# Fitting a minibinder to an IS200-like transposase domain

The starting design is a 65-residue, three-helix minibinder set against a largely helical surface of a transposase IS200-like domain-containing protein from Acidobacteriota.

Target sequence: MPWGLKRYQHTGQSHFITFSCYHRLPYLSSTSAKQQFELSLEDTRVRYGMPVAGYVVMPEHVHLLVWEPQRSNLATALQSIKQSVSRLLIGGREHFWQKRYYDFNVRAADKFWEKLHYLHQNPVKRGLVKSPEQWTWSSFRHHAFGEIGTVELESHWTALRRERAGIRFELKKDRDATTFGDPGSTKI

Starting binder: MEESEEEKNRKIAIMGMIINAFYWAYRRKKPGGSVEEFRKAVKKIFREGVKDPEELEKALEEYLK

Structure prediction before any mutation:
Amino acid sequence: MPWGLKRYQHTGQSHFITFSCYHRLPYLSSTSAKQQFELSLEDTRVRYGMPVAGYVVMPEHVHLLVWEPQRSNLATALQSIKQSVSRLLIGGREHFWQKRYYDFNVRAADKFWEKLHYLHQNPVKRGLVKSPEQWTWSSFRHHAFGEIGTVELESHWTALRRERAGIRFELKKDRDATTFGDPGSTKI
Amino acid sequence: MEESEEEKNRKIAIMGMIINAFYWAYRRKKPGGSVEEFRKAVKKIFREGVKDPEELEKALEEYLK
């Protein structure tokens, strides 16, 4: 979660993650492959308590914008996603994923917004669709319109749903306050 | 021009993200505040004619003072 714009403090332990299919081959090109990635991301979100701000599933790579997991660590959570997807989709291939991934630690609110915008625009810039709302395997439609998808995303729409259901939300923090890396105080 | 559609979609995404940023700021400043109250303030801001991200940011900053 961002904590306001340029004048709010950093978003805590947030990370912009990129990893690619082996040799950048389009192993995620099918609808079912993209849906499986979303299912694996949501399972990891729940299992590790890893809040997700945004994501996009491209035919040959993914971008995630996430906070540190409440349980275990980011590296283990990311490996869980990668292994879950590979187990179901690898078939007769030797490798599903490229070995290396990119991890950018997002510490400023303006950088957090820049990365979220970047990942939402990626399908447009790659010529897959004309506008970001046309790419359903991303967080764009949720942030723009409040659409509920497979992956639960951190937003005011999600917070409202939790409030109406009597469920409090909190993000992992070093201290008592919550932001978008330090989202406000815990309320349950 | 066709670029205006892409610019419009960019504005929508940016404004959604601004609202989420200020939601977390709202929670810090009003720990007991309800999400319903925050959303009412956002709806009022749009009804008052806010059209772009910079206007929205200023209106939400004022709301949170």

Binder helix 1 makes most of the contacts: A13 rests on target F140, M17 on target W113 and L116, and N20 hydrogen-bonds to target H143 and H156. Helix 2 meets target H156, A159, L160, E163 and R164, while helix 3 adds a salt bridge from E61 to target R7.

Every structure and outcome here is a model's prediction, untested by experiment. Each mutant is built from and compared with the current lead, the best design so far.

## 1. G32E

Binder G32 sits in a loop, without lasting target contact. The replacement is predicted to be neutral. The binder shifts, but the glutamate finds no steady partner either, and the starting design stays.

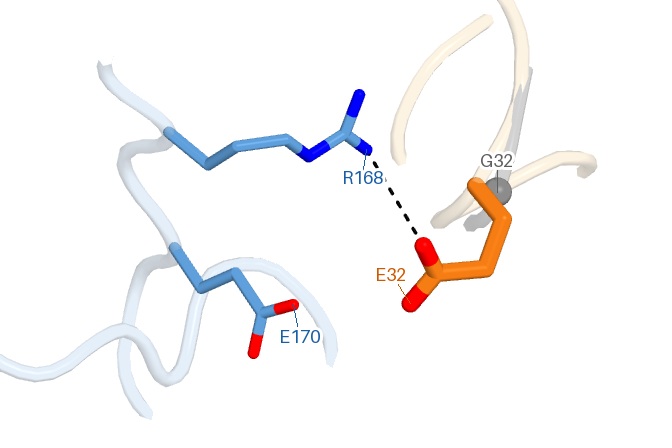
G32E near target R168 and E170, with the old side chain gray, the new one orange and target residues blue. These views use one predicted model apiece and draw its polar contacts as dashes; the discussion ignores those that don't recur across predictions.

## 2. F38I

Binder F38, in helix 2, only grazes target H156. The calculation disfavors isoleucine, and the mutant cannot be placed reliably. So faint a contact hardly explains this; the ring may support the binder's own helix packing.

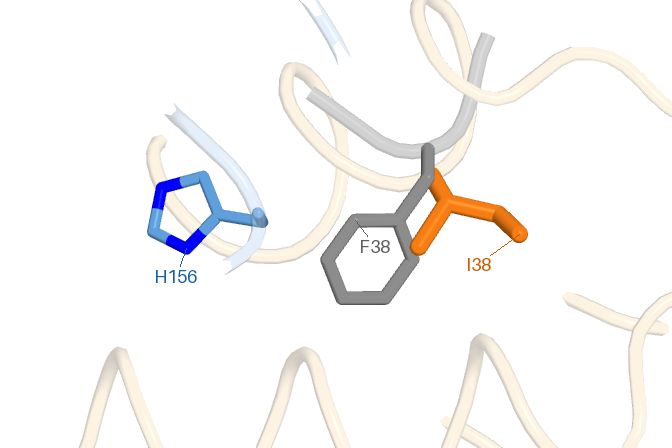
F38I beside target H156, overlaid on the earlier pose.

## 3. E36V

In helix 2, binder E36 lies against target L160, forms a salt bridge with R164 and hydrogen-bonds through its backbone to E163. Valine is predicted to be harmless, though it is not kept. It merely brushes target L160 and E163, but the binder moves: S34 gains a hydrogen bond to target E163, and V35 reaches target H156. These gains may offset the lost bridge.

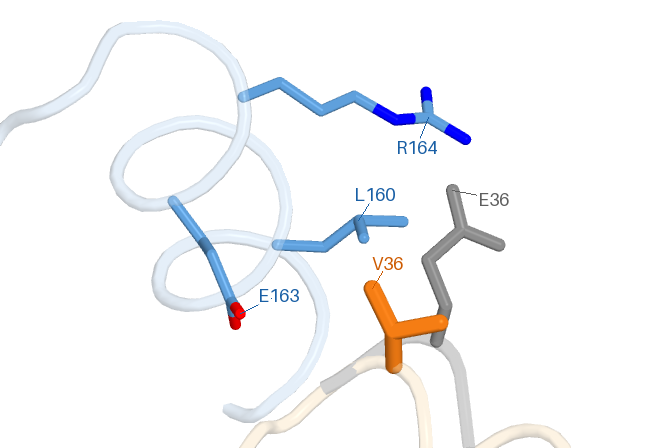
E36V with target L160, E163 and R164.

## 4. Y23Q/E57D

Binder Y23, in helix 1, rests on target H156 and A159, while E57, in helix 3, skims target L5. The pair comes out far behind in the prediction, with no dependable binding arrangement. Losing the broad aromatic face is a plausible cause, but E57D could contribute.

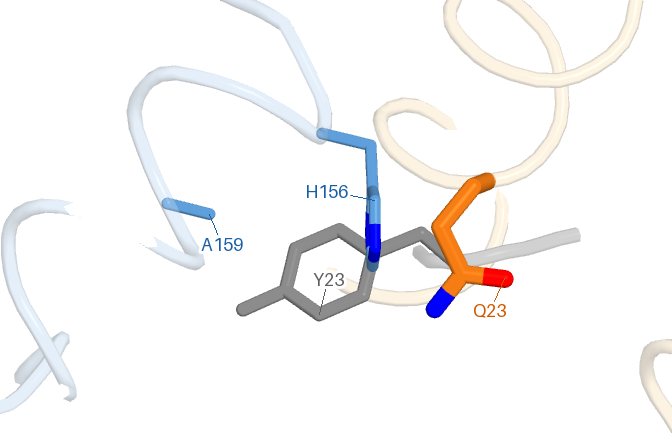
Y23Q with target H156 and A159.

## 5. F22Q/E36D/E61Q

Binder F22, in helix 1, leans on target L5 and Y8; E36 and E61 form salt bridges with target R164 and R7, respectively. Together the replacements are predicted to be deleterious, and the placement becomes uncertain. Removing a ring, shortening one acid and neutralizing another could each matter.

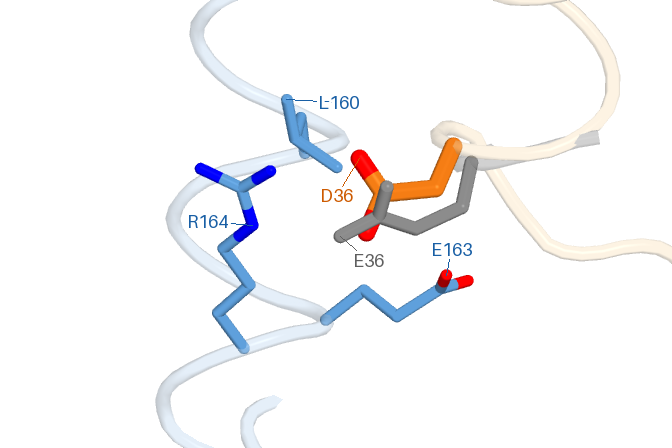
E36D near target L160, E163 and R164, overlaid on the earlier pose.

## 6. E6G/Y23K

Both positions are in binder helix 1, where E6 has no regular target partner and Y23 covers target H156 and A159. The calculation strongly disfavors this mutant and gives it no trustworthy orientation. Lysine, like glutamine, lacks the flat ring that seems to suit this patch, although glycine may also loosen the helix.

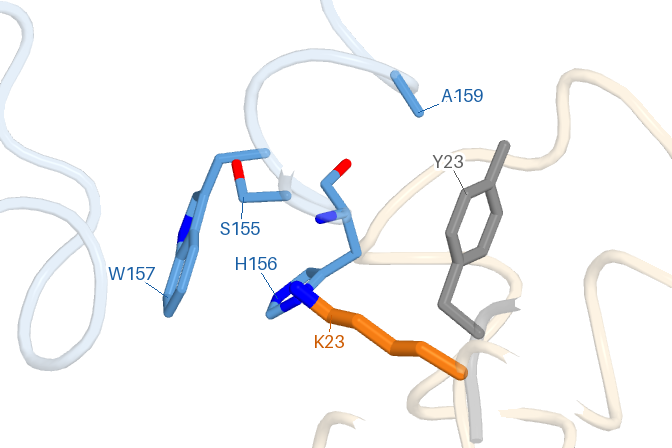
Y23K near target S155, H156, W157 and A159, overlaid on the earlier pose.

## 7. I18V

Binder I18, in helix 1, lightly touches target W113. Trimming it comes out level in the prediction, so the current lead stands. The binder repositions and valine makes no lasting contact, suggesting that the original touch contributes little.

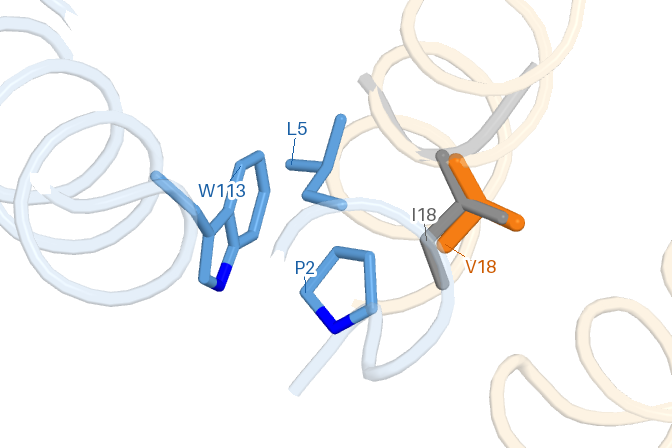
I18V with target P2, L5 and W113.

## 8. N9K/W24F

In binder helix 1, N9 just reaches target E133, and W24 brushes target E154 and L171. This mutant is predicted to be beneficial and becomes the current lead. K9 has no steady partner, but F24 nestles against target W67, F112 and E154, and binder F38 now rests on target H156. The smaller ring probably fits this partly aromatic site better, though neither replacement is tried alone.

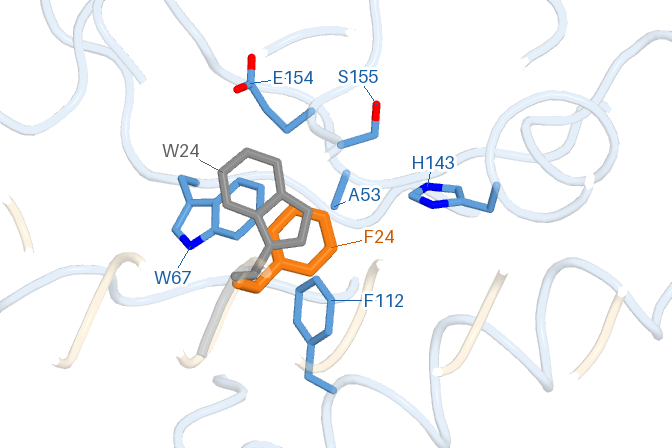
W24F among target A53, W67, F112, H143, E154 and S155, with the old binder overlaid on the new pose.

## 9. A13S/N20D/F38L

In the current lead, A13 touches target F140 and F145, and F38 touches target H156. Binder N20 hydrogen-bonds to the backbone of target H143 and H156 and lies against S155 and W157. The combination is predicted to be very harmful.

Of the two target rings, S13 keeps only F140. L38 loses its contact, while D20 still hydrogen-bonds to both target histidines. Reduced nonpolar packing or the cost of burying an aspartate could be responsible; hydrogen bonds alone appear insufficient.

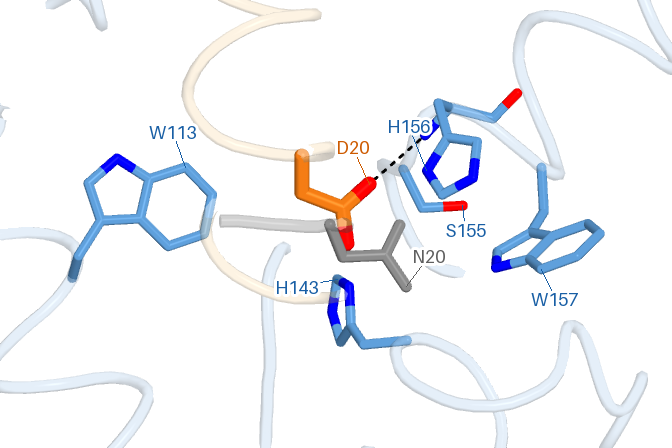
N20D with target W113, H143, S155, H156 and W157.

## 10. A13L

Binder A13 presents its methyl group to target F140 and F145. Leucine comes out far behind in the prediction, and the model cannot settle on a complex. Helix 1 probably passes too close to these rings to accommodate a large side chain.

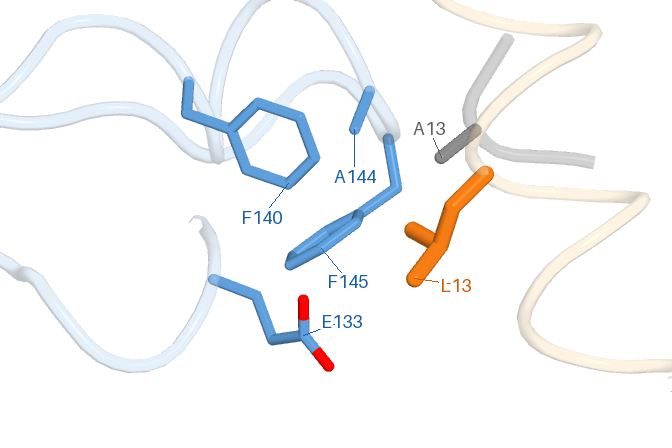
A13L with target E133, F140, A144 and F145.

## 11. I12E/R27E

Both residues, in binder helix 1, make marginal contacts: I12 with target A144 and R27 with target K187. The double replacement is disfavored by the calculation. E12 skims target A144 and F145, and E27 has no stable partner.

As the binder shifts, G16 gains a backbone hydrogen bond to target H156. However, N20 loses its hold on target H143 and S155, and F38 leaves target H156. The cost may lie in this rearrangement.

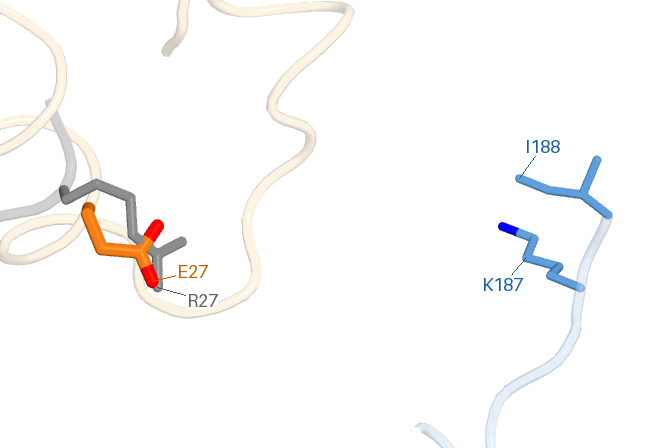
R27E near target K187 and I188.

## 12. S34N/F38N

Binder S34, in the loop before helix 2, hydrogen-bonds to target E163, and F38 rests on target H156. The two asparagines are predicted to be strongly deleterious, leaving the binder's position unresolved. Every mutant lacking F38 has fallen behind, which suggests the ring matters, although only F38I isolates that position.

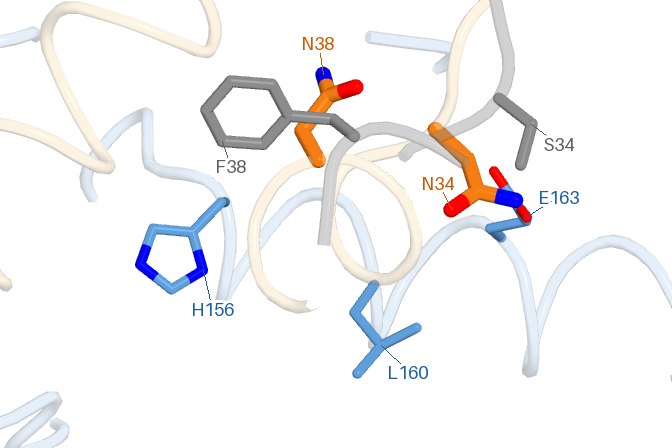
F38N and S34N near target H156, L160 and E163, overlaid on the earlier pose.

## 13. F22Y

In the current lead, F22 makes only glancing contact with target W3. Adding a hydroxyl is strongly favored by the calculation, and this mutant takes over as the current lead. The binder resettles with Y22 against target A109, I14 against target W113 and H117, and M17 against target H117. Binder M17 and N20 each give up a contact with target H143.

No hydrogen bond from the hydroxyl to the target appears, so the gain probably reflects better seating of helix 1.

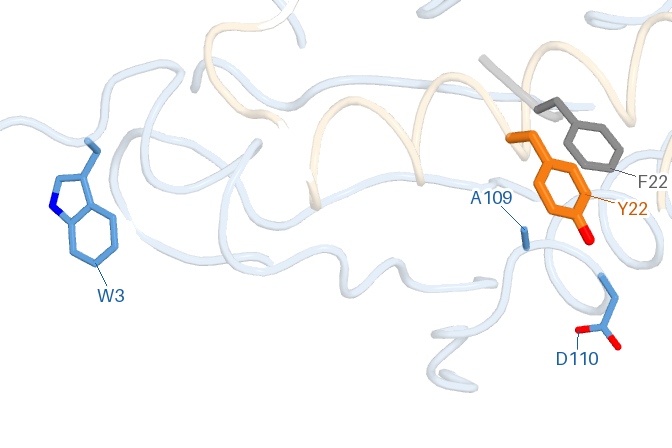
F22Y with target W3, A109 and D110.

## 14. I14W/Y22W

Binder I14 now lies on target W113 and H117, and Y22 on target A109, both from helix 1. The prediction puts the double tryptophan far behind. Neither new ring holds a steady contact, and binder A21 also loses target A109. Binder A13 gains target F145, and M17 gains target F140 and H143, apparently without compensating. One or both tryptophans may be too bulky for the previous fit.

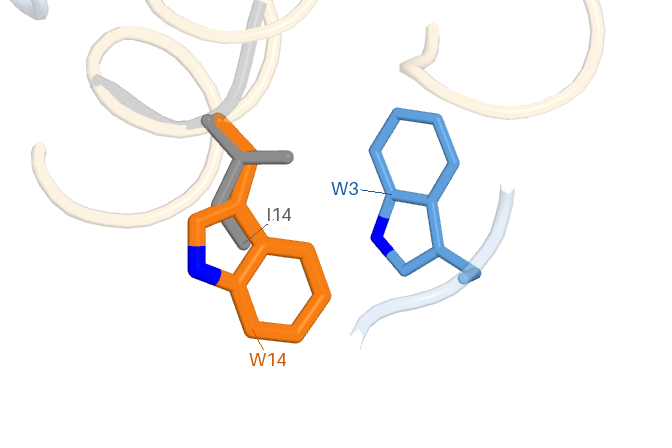
I14W and target W3, with the old binder overlaid on the new pose.

## 15. V35A

Binder V35, in helix 2, touches target H156, A159, L160 and E163, and its backbone hydrogen-bonds to the last of these. Alanine is predicted to be neutral and is not carried forward. It retains that bond and the packing against target A159 and L160. Binder N20 gains a hydrogen bond to target H156 as R39 loses one, and E36 gains a backbone bond to target E163. Valine's extra bulk seems dispensable.

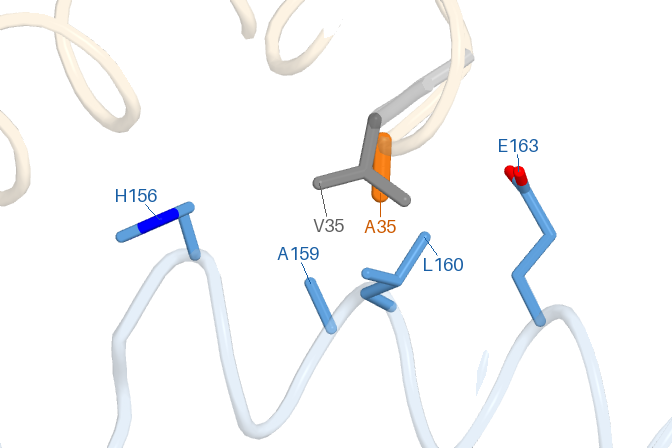
V35A with target H156, A159, L160 and E163.

## 16. N20T/S34T/R39L

Binder N20 hydrogen-bonds to target H143 and the backbone of H156, and touches S155. Binder S34 now grazes target E163, while R39, in helix 2, hydrogen-bonds to target H156 and lies along L160. The trio is predicted to be helpful and becomes the current lead.

T20 gives up target H143 but keeps the other contacts and adds a hydrogen bond to H156. T34 packs against target E163, and L39 keeps target L160. Binder R28 gains target T11, and Y23 loses target S155. Threonine may take over the arginine's bonding role while leucine supplies a nonpolar partner, but the individual contributions cannot be separated.

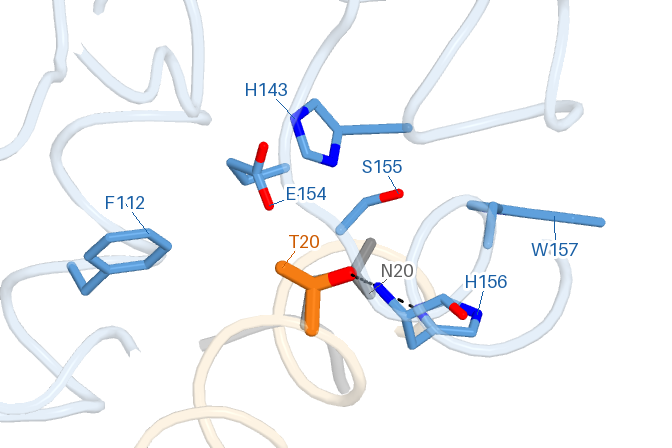
N20T with target F112, H143, E154, S155, H156 and W157.

## The resulting design

The best design overall carries N9K/N20T/F22Y/W24F/S34T/R39L. It comes out far ahead of the start in the prediction, with a confidently modelled interface.

Final binder: MEESEEEKKRKIAIMGMIITAYYFAYRRKKPGGTVEEFLKAVKKIFREGVKDPEELEKALEEYLK

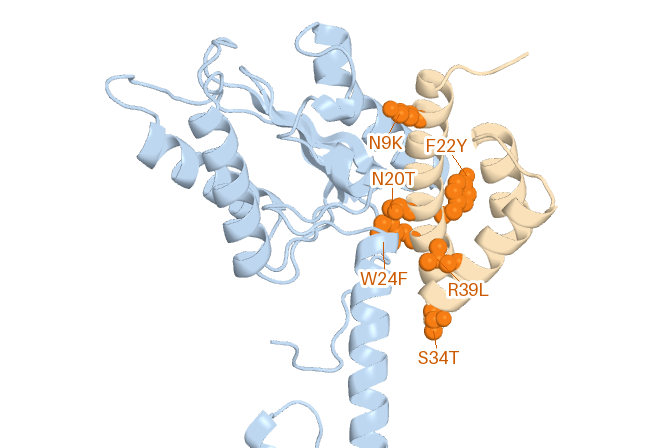
The final complex, with the target pale blue, the binder pale orange and the side chains that differ from the start as orange spheres.

## What this target wants

The predictions favor a closely fitted, largely nonpolar face on binder helix 1. It places a small A13 against target F140, with I14, M17, I18 and A21 across the patch around target W113. Three binder rings extend the fit: Y22 at target A109, Y23 at target H156 and A159, and F24 at target W67 and F112. Of the retained replacements, only F22Y is supported on its own.

At binder position 20, the best design uses a small, uncharged side chain that hydrogen-bonds to target H156. Helix 2 brings the nonpolar V35 and L39 to target L160, with backbone hydrogen bonds to target E163. Binder positions 18, 32, 35 and 36 tolerate the single replacements tried, even at the expense of a salt bridge.

The calculations argue against bulk at binder position 13 and against giving up F38. With less certainty, because the replacements come in groups, they also discourage glutamine or lysine at 23, acids at 12, 20 and 27, and tryptophan at 14, 22 and 24.